# Mutating a minibinder against a quercetin dioxygenase-like cupin

The target was a quercetin dioxygenase-like cupin family protein.

Target sequence: MLDKESMSGVDEHGSQDGTGPRMLADIKPPFVPEGASAMTVVVEWPPGHPGTPPHRHSGPCFGYVTEGAVRWELEGEPERVIKAGETFWEPGGDVIHYQNGNALSDTPAKYVVIMLCAPGRPMLTLVEEEELSKRAHLRAPRPSAD

Starting binder: MYDEFVKEILEKKEWTKEELLKLFEKYNIKYLKYPTGYFPQVPSTEGIYYLELVKKDEDTVELFVFLQN

The two are predicted to dock like this:
Amino acid sequence: MLDKESMSGVDEHGSQDGTGPRMLADIKPPFVPEGASAMTVVVEWPPGHPGTPPHRHSGPCFGYVTEGAVRWELEGEPERVIKAGETFWEPGGDVIHYQNGNALSDTPAKYVVIMLCAPGRPMLTLVEEEELSKRAHLRAPRPSAD
Amino acid sequence: MYDEFVKEILEKKEWTKEELLKLFEKYNIKYLKYPTGYFPQVPSTEGIYYLELVKKDEDTVELFVFLQN
Repeated sequence: MLDKESMSGVDEHGSQDGTGPRMLADIKPPFVPEGASAMTVVVEWPPGHPGTPPHRHSGPCFGYVTEGAVRWELEGEPERVIKAGETFWEPGGDVIHYQNGNALSDTPAKYVVIMLCAPGRPMLTLVEEEELSKRAHLRAPRPSAD
Repeated sequence: MYDEFVKEILEKKEWTKEELLKLFEKYNIKYLKYPTGYFPQVPSTEGIYYLELVKKDEDTVELFVFLQN
């Protein structure tokens, strides 16, 4: 019979030396477009690159940061920084993705993203300033720019 | 389709804002302007080009390109 002391050296992620499989995320997206394609893109932002302007995706996206750090902000959630070795996801649909740029001024940021795109739809759709103004109340508080 | 515009805008990595706006007018390019630059998305015979003309200096932008085909 294994006791609790004999198993205390094994963390919840498995192997002690970092080899073998490790779960980084287990996501239940709110929807997946009927007939979706899985578009895989690698993105590299030079240091300080602002990323893509506020936009939407037709379906959920999942990704992993391989180098540097990405400033990440979805409508309704505080902005955060996603570092190398961390995963991210977004639901798509009506949710606006406000920031995906390089959080570092001296290091490139690189990430892979898999987008579950609705058939015949563009990879992303930019949100116009008028709509951004109408939706600003849904954006989480952000640090002061002063 | 915007094949000729794509051919021309891909000729260089950096553009002055004046050069860029003249090119947009020449090809009647529909675009949105953001504080960070210009981001036209144009159809071509190769697919959809996502062009990111990101502000680099006060008068210049740098081009980043993705083709969805």

All structures were generated by a model, and the effects on binding were predicted from them rather than measured.

## Step 1: L32I

With L32I, the binder was predicted to bind far more weakly than the starting design. Leucine and isoleucine both touched target E128 from this loop position, so the contacts did not explain the drop.

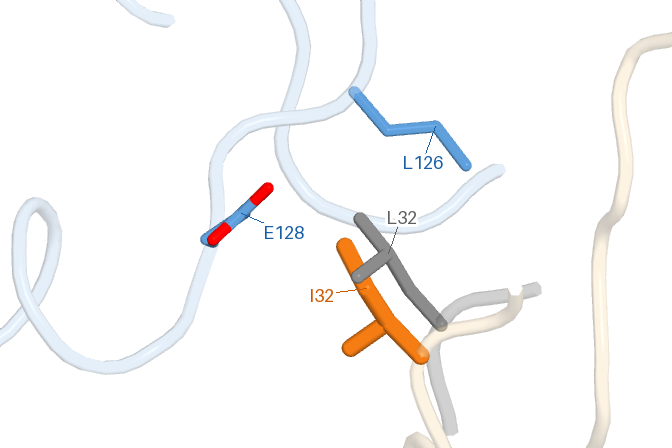
L32I near target L126 and E128, with the old side chain gray, the new one orange and target residues blue. The close-ups each come from a single predicted structure, whose polar contacts are dashed; some don't hold up in repeat predictions, and the text doesn't count them.

## Step 2: Y50I

Y50I also gave much weaker predicted binding. In the binder's third strand, Y50 had rested against target M123 and hydrogen-bonded to its backbone. Isoleucine, which has no polar side-chain group, kept the contact but lost the bond. A new bond from binder Q41 to the backbone of target L124 apparently could not compensate.

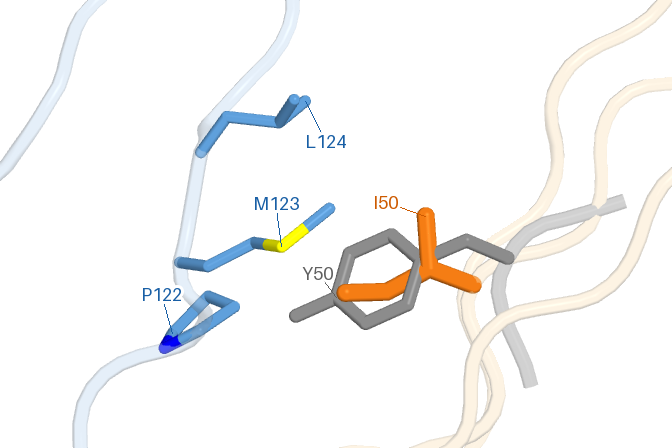
Y50I beside target P122, M123 and L124.

## Step 3: Y50W

The Y50W variant was predicted to bind far more weakly. Tryptophan reached target L124 as well as M123, but it too lost the backbone hydrogen bond, suggesting that a larger ring was no substitute for a well-placed hydroxyl.

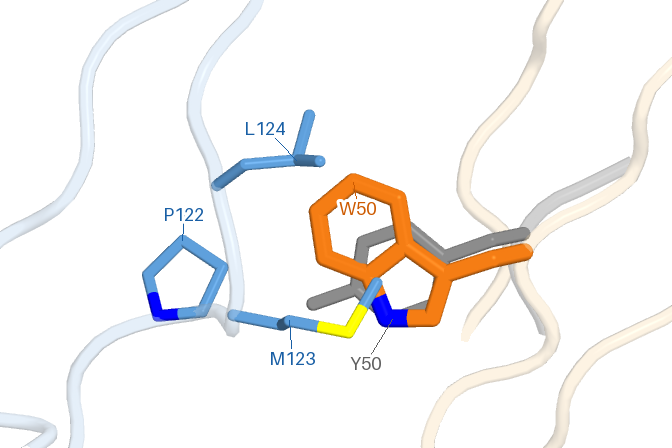
Y50W with target P122, M123 and L124.

## Step 4: Q68P

Q68P sharply weakened predicted binding. From the fourth strand, Q68 had touched target M39, P122 and M123 and hydrogen-bonded to the backbone of R121 and M123. The variant could not be placed reliably, though proline lacks glutamine's amide and generally suits strands poorly.

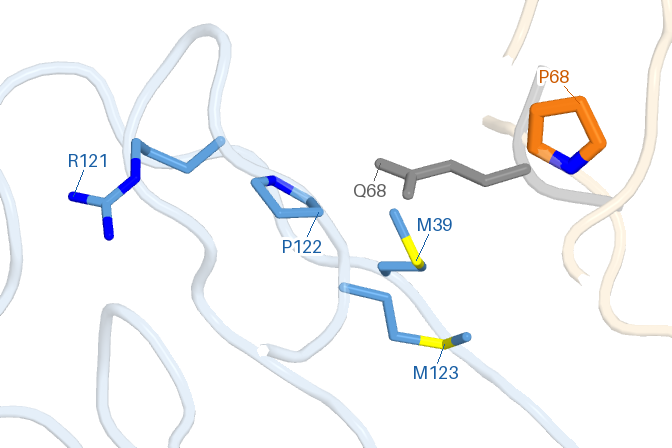
Q68P near target M39, R121, P122 and M123.

## Step 5: Q68L

Q68L was likewise expected to bind far more weakly, and its placement was also uncertain. Leucine fits strands more readily than proline, so the likelier shared problem was losing the amide that could bond to the target backbone.

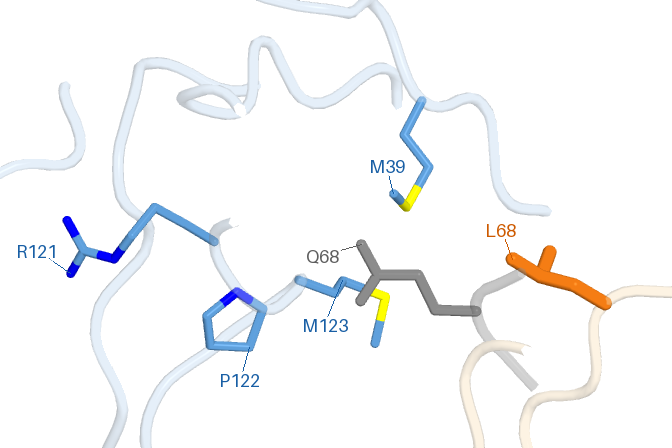
Q68L laid onto the earlier design's pose, with target M39, R121, P122 and M123.

## Step 6: Y50N

Predicted binding fell steeply with Y50N. No dependable pose emerged, but asparagine, although polar, may have been too short to reproduce tyrosine's bond to target M123.

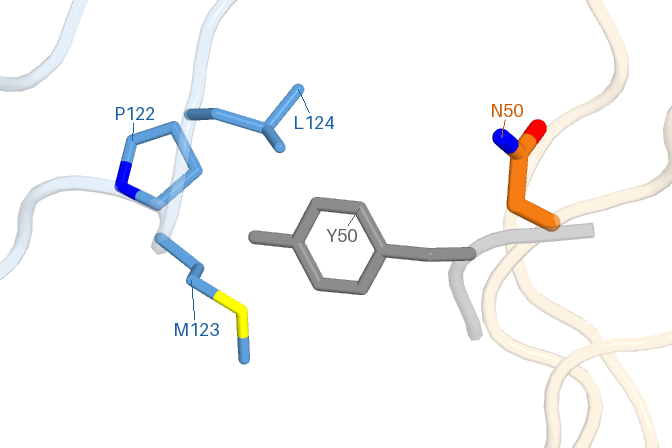
Y50N alongside target P122, M123 and L124.

## Step 7: Y34W

Y34W was predicted to bind much more weakly. In a binder loop, Y34 had lain against target P53 and L126 and hydrogen-bonded to the backbone of V127. Tryptophan kept only P53, adding P54 and L132. Binder Q41 gained a bond to target L124, but binder V54 lost target P50, and binder F64 lost target P46 and H49.

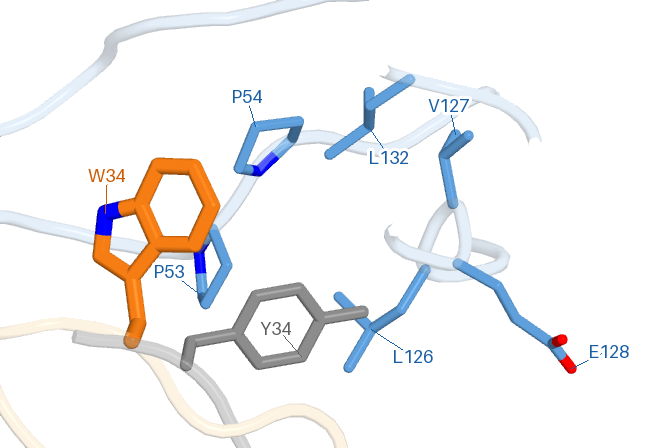
Y34W among target P53, P54, L126, V127 and L132.

## Step 8: F64D

With F64D, the design was computed to bind far more weakly. The fourth-strand phenylalanine had leaned on target P46 and H49, whereas aspartate made no lasting contact. A short, charged side chain was probably a poor partner for those rings.

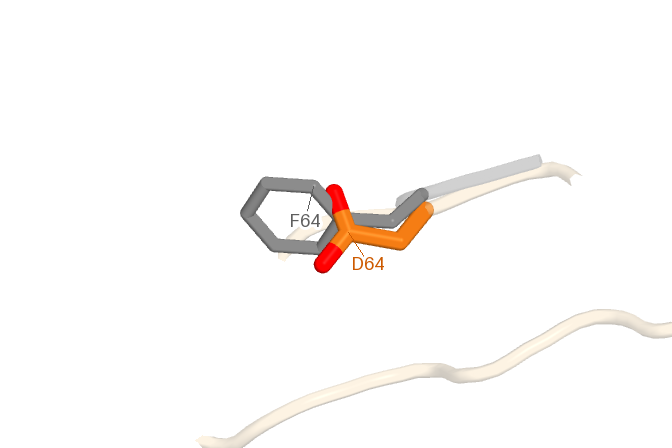
F64D with the old binder laid onto the new pose and no target residue near enough to draw.

## Step 9: F66Y

F66Y greatly weakened predicted binding. F66, also in the fourth strand, had nestled against target V41 and M123. The variant's position was unresolved, but the added hydroxyl may have been costly to bury in this hydrophobic patch.

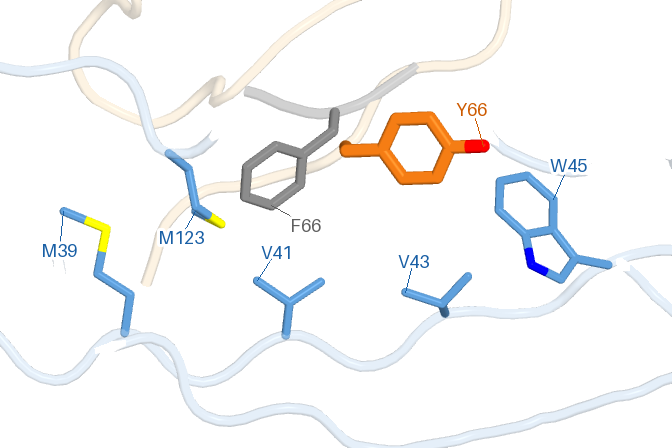
F66Y near target M39, V41, V43, W45 and M123.

## Step 10: Y34R

Y34R was predicted to bind far more weakly, leaving the starting design as the running best. There was no trustworthy pose to inspect. Flexible, charged arginine plausibly could not replace a flat ring against target P53 and L126.

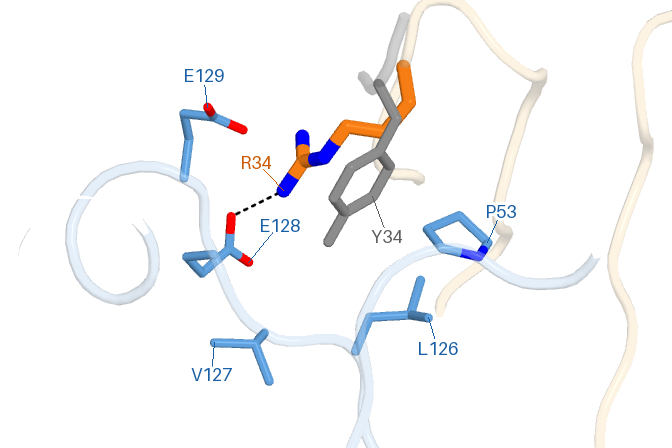
Y34R with target P53, L126, V127, E128 and E129.

## Step 11: V54T

V54T was predicted to bind more tightly and became the running best. In the third strand, threonine preserved valine's contacts with target H49 and P50 and added a hydrogen bond to H49. The two side chains have similar shapes, so the gain probably came from supplying a hydroxyl without spoiling the fit. Binder E52 also gained contact with target T52, and binder F64 with target W45.

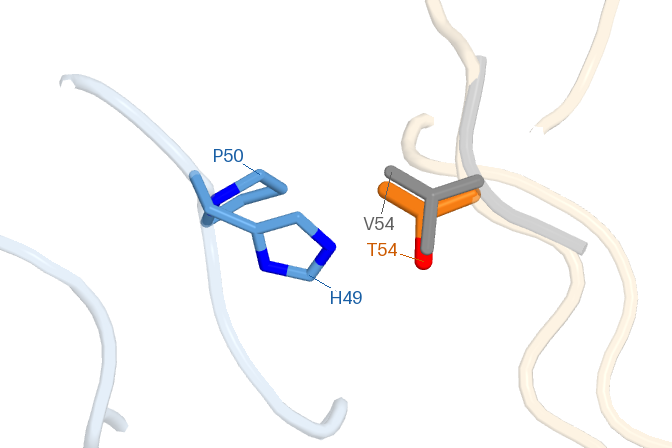
V54T beside target H49 and P50.

## Step 12: T36F

Added to the V54T design, T36F made predicted binding far weaker. Both loop residues touched target P50, but the bulkier ring seemed to disturb its neighbours: binder Y34 lost target L126 and V127, and binder E52 switched its hydrogen bond from target T52 to H49. A new salt bridge from binder K30 to target E128 and a bond from binder Q41 to target L124 did not rescue it.

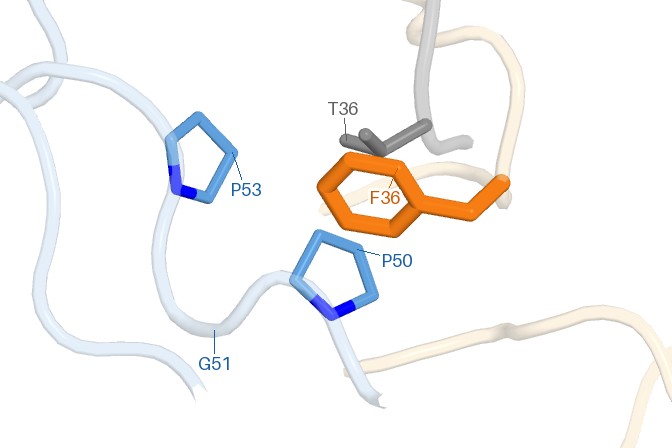
T36F near target P50, G51 and P53.

## Step 13: F66T

F66T was expected to bind much more weakly than the running best. There, F66 spanned target M39, V41 and M123. Threonine reached only M123, probably leaving the hydrophobic patch underfilled. Binder E52 also stopped resting against target T52.

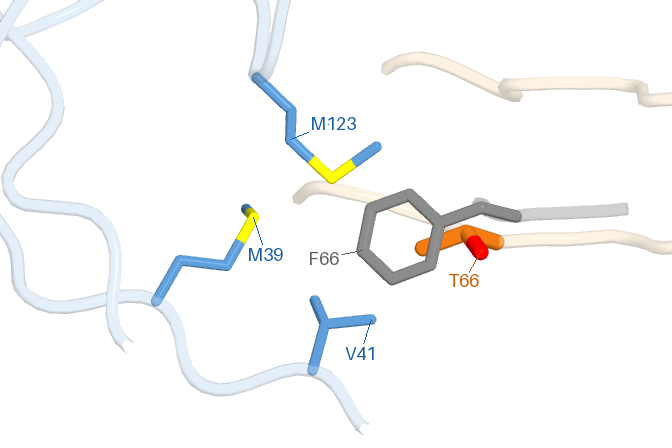
F66T facing target M39, V41 and M123.

## Step 14: Y34W

Tried again, now alongside V54T, Y34W was still predicted to bind far more weakly. The binder shifted, and tryptophan met target P50, T52, P53 and P54 and bonded to the backbone of G51. It gave up target L126 and V127, however, and binder T54 lost its bond to target H49. The new contacts seemingly came at the expense of better ones.

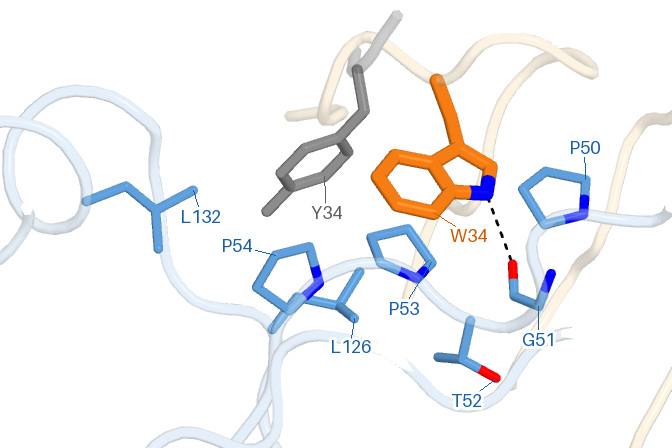
Y34W among target P50, G51, T52, P53, P54 and L126.

## Step 15: E52W

With E52W, the binder was predicted to bind more tightly, making V54T+E52W the running best. The third-strand glutamate had touched and hydrogen-bonded to target T52. Tryptophan also bonded to that threonine while lying against target W45, so its advantage probably lay in pairing a hydrogen-bond donor with a broad aromatic face. Binder Q41 also gained a bond to the backbone of target L124.

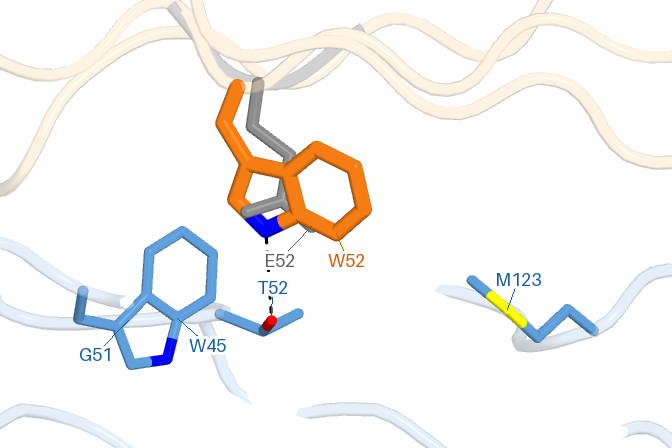
E52W with target W45, G51, T52 and M123.

## Step 16: T36S

T36S left predicted binding about the same and was not kept. Serine maintained the contact with target P50, suggesting that threonine's extra methyl group mattered little.

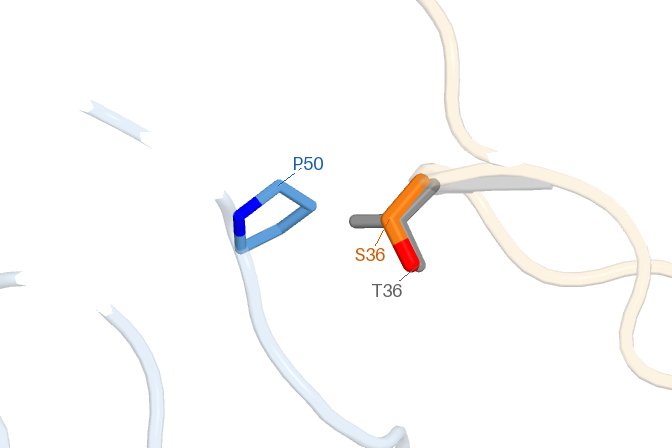
T36S next to target P50.

## Step 17: Q41A

Predicted binding was essentially unchanged by Q41A, so the running best stood. Alanine removed this second-strand position's hydrogen bond to the backbone of target L124. That bond had also appeared in several poorly performing variants and probably contributed little.

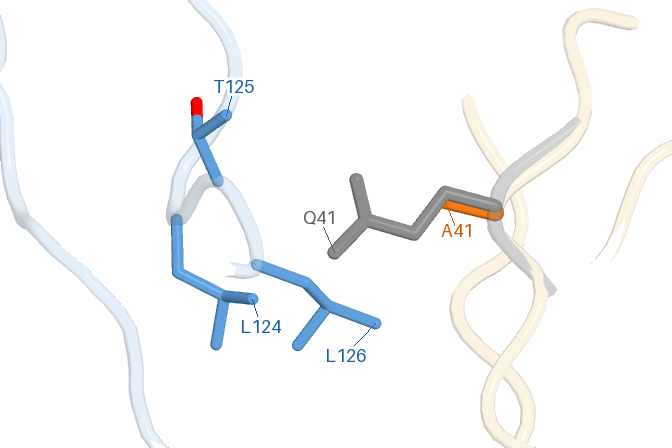
Q41A near target L124, T125 and L126.

## Step 18: F39L

F39L was predicted to bind more weakly, though the drop was milder than earlier ones. Leucine kept this loop position's contact with target P53 and added L126. Other contacts formed too, while binder I48 lost target P122 and binder F64 lost target W45. This mixed exchange offered no clear explanation.

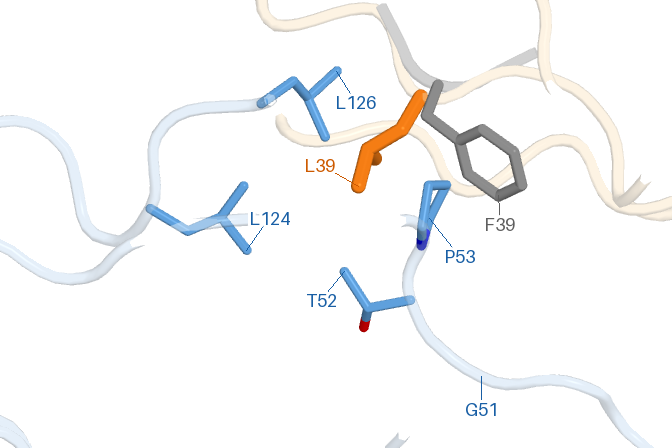
F39L with target G51, T52, P53, L124 and L126.

## Step 19: Y34L

Y34L gave far weaker predicted binding and was discarded. Leucine touched only target P53, losing L126 and the V127 backbone bond. Binder W52 also lost target W45 and its bond to target T52. Together, the substitutions at position 34 suggested that both tyrosine's ring and its hydroxyl mattered.

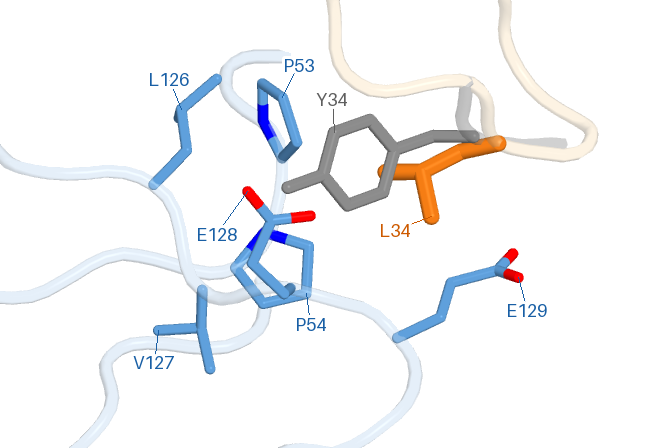
Y34L near target P53, P54, L126 and V127.

## What this target wants from a binder

The best design overall carried V54T+E52W and was predicted to bind far more tightly than the start, with a confidently modelled interface.

Final binder: MYDEFVKEILEKKEWTKEELLKLFEKYNIKYLKYPTGYFPQVPSTEGIYYLWLTKKDEDTVELFVFLQN

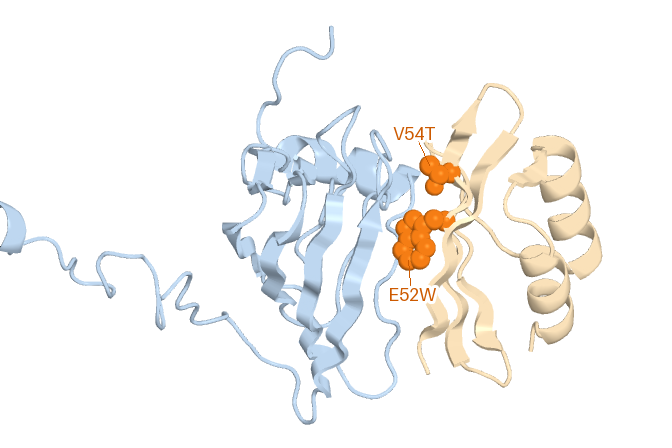
The final complex, with the target pale blue, the binder pale orange and the V54T and E52W side chains as orange spheres.

The predictions favored an interface carried by the binder's third and fourth strands and the loop around Y34. Binder Y34, Y50 and Q68 each combined close packing with hydrogen bonding to the target backbone, in the stretch from R121 to V127, and none tolerated the replacements tried. Phenylalanine suited binder position 64, against target W45, P46 and H49, and position 66, against target M39, V41 and M123.

Both predicted gains came in the third strand: a small hydroxyl-bearing threonine at 54 for target H49, and an aromatic hydrogen-bond donor, tryptophan, at 52 for target W45 and T52. Elsewhere on the binder, the predictions preferred leucine at 32, phenylalanine at 39 and a small residue at 36, while position 41 accepted alanine.

They argued against extra bulk at binder positions 34 and 36, polar groups at 64 and 66, and giving up the backbone bonds of Y34, Y50 or Q68 for more hydrophobic surface.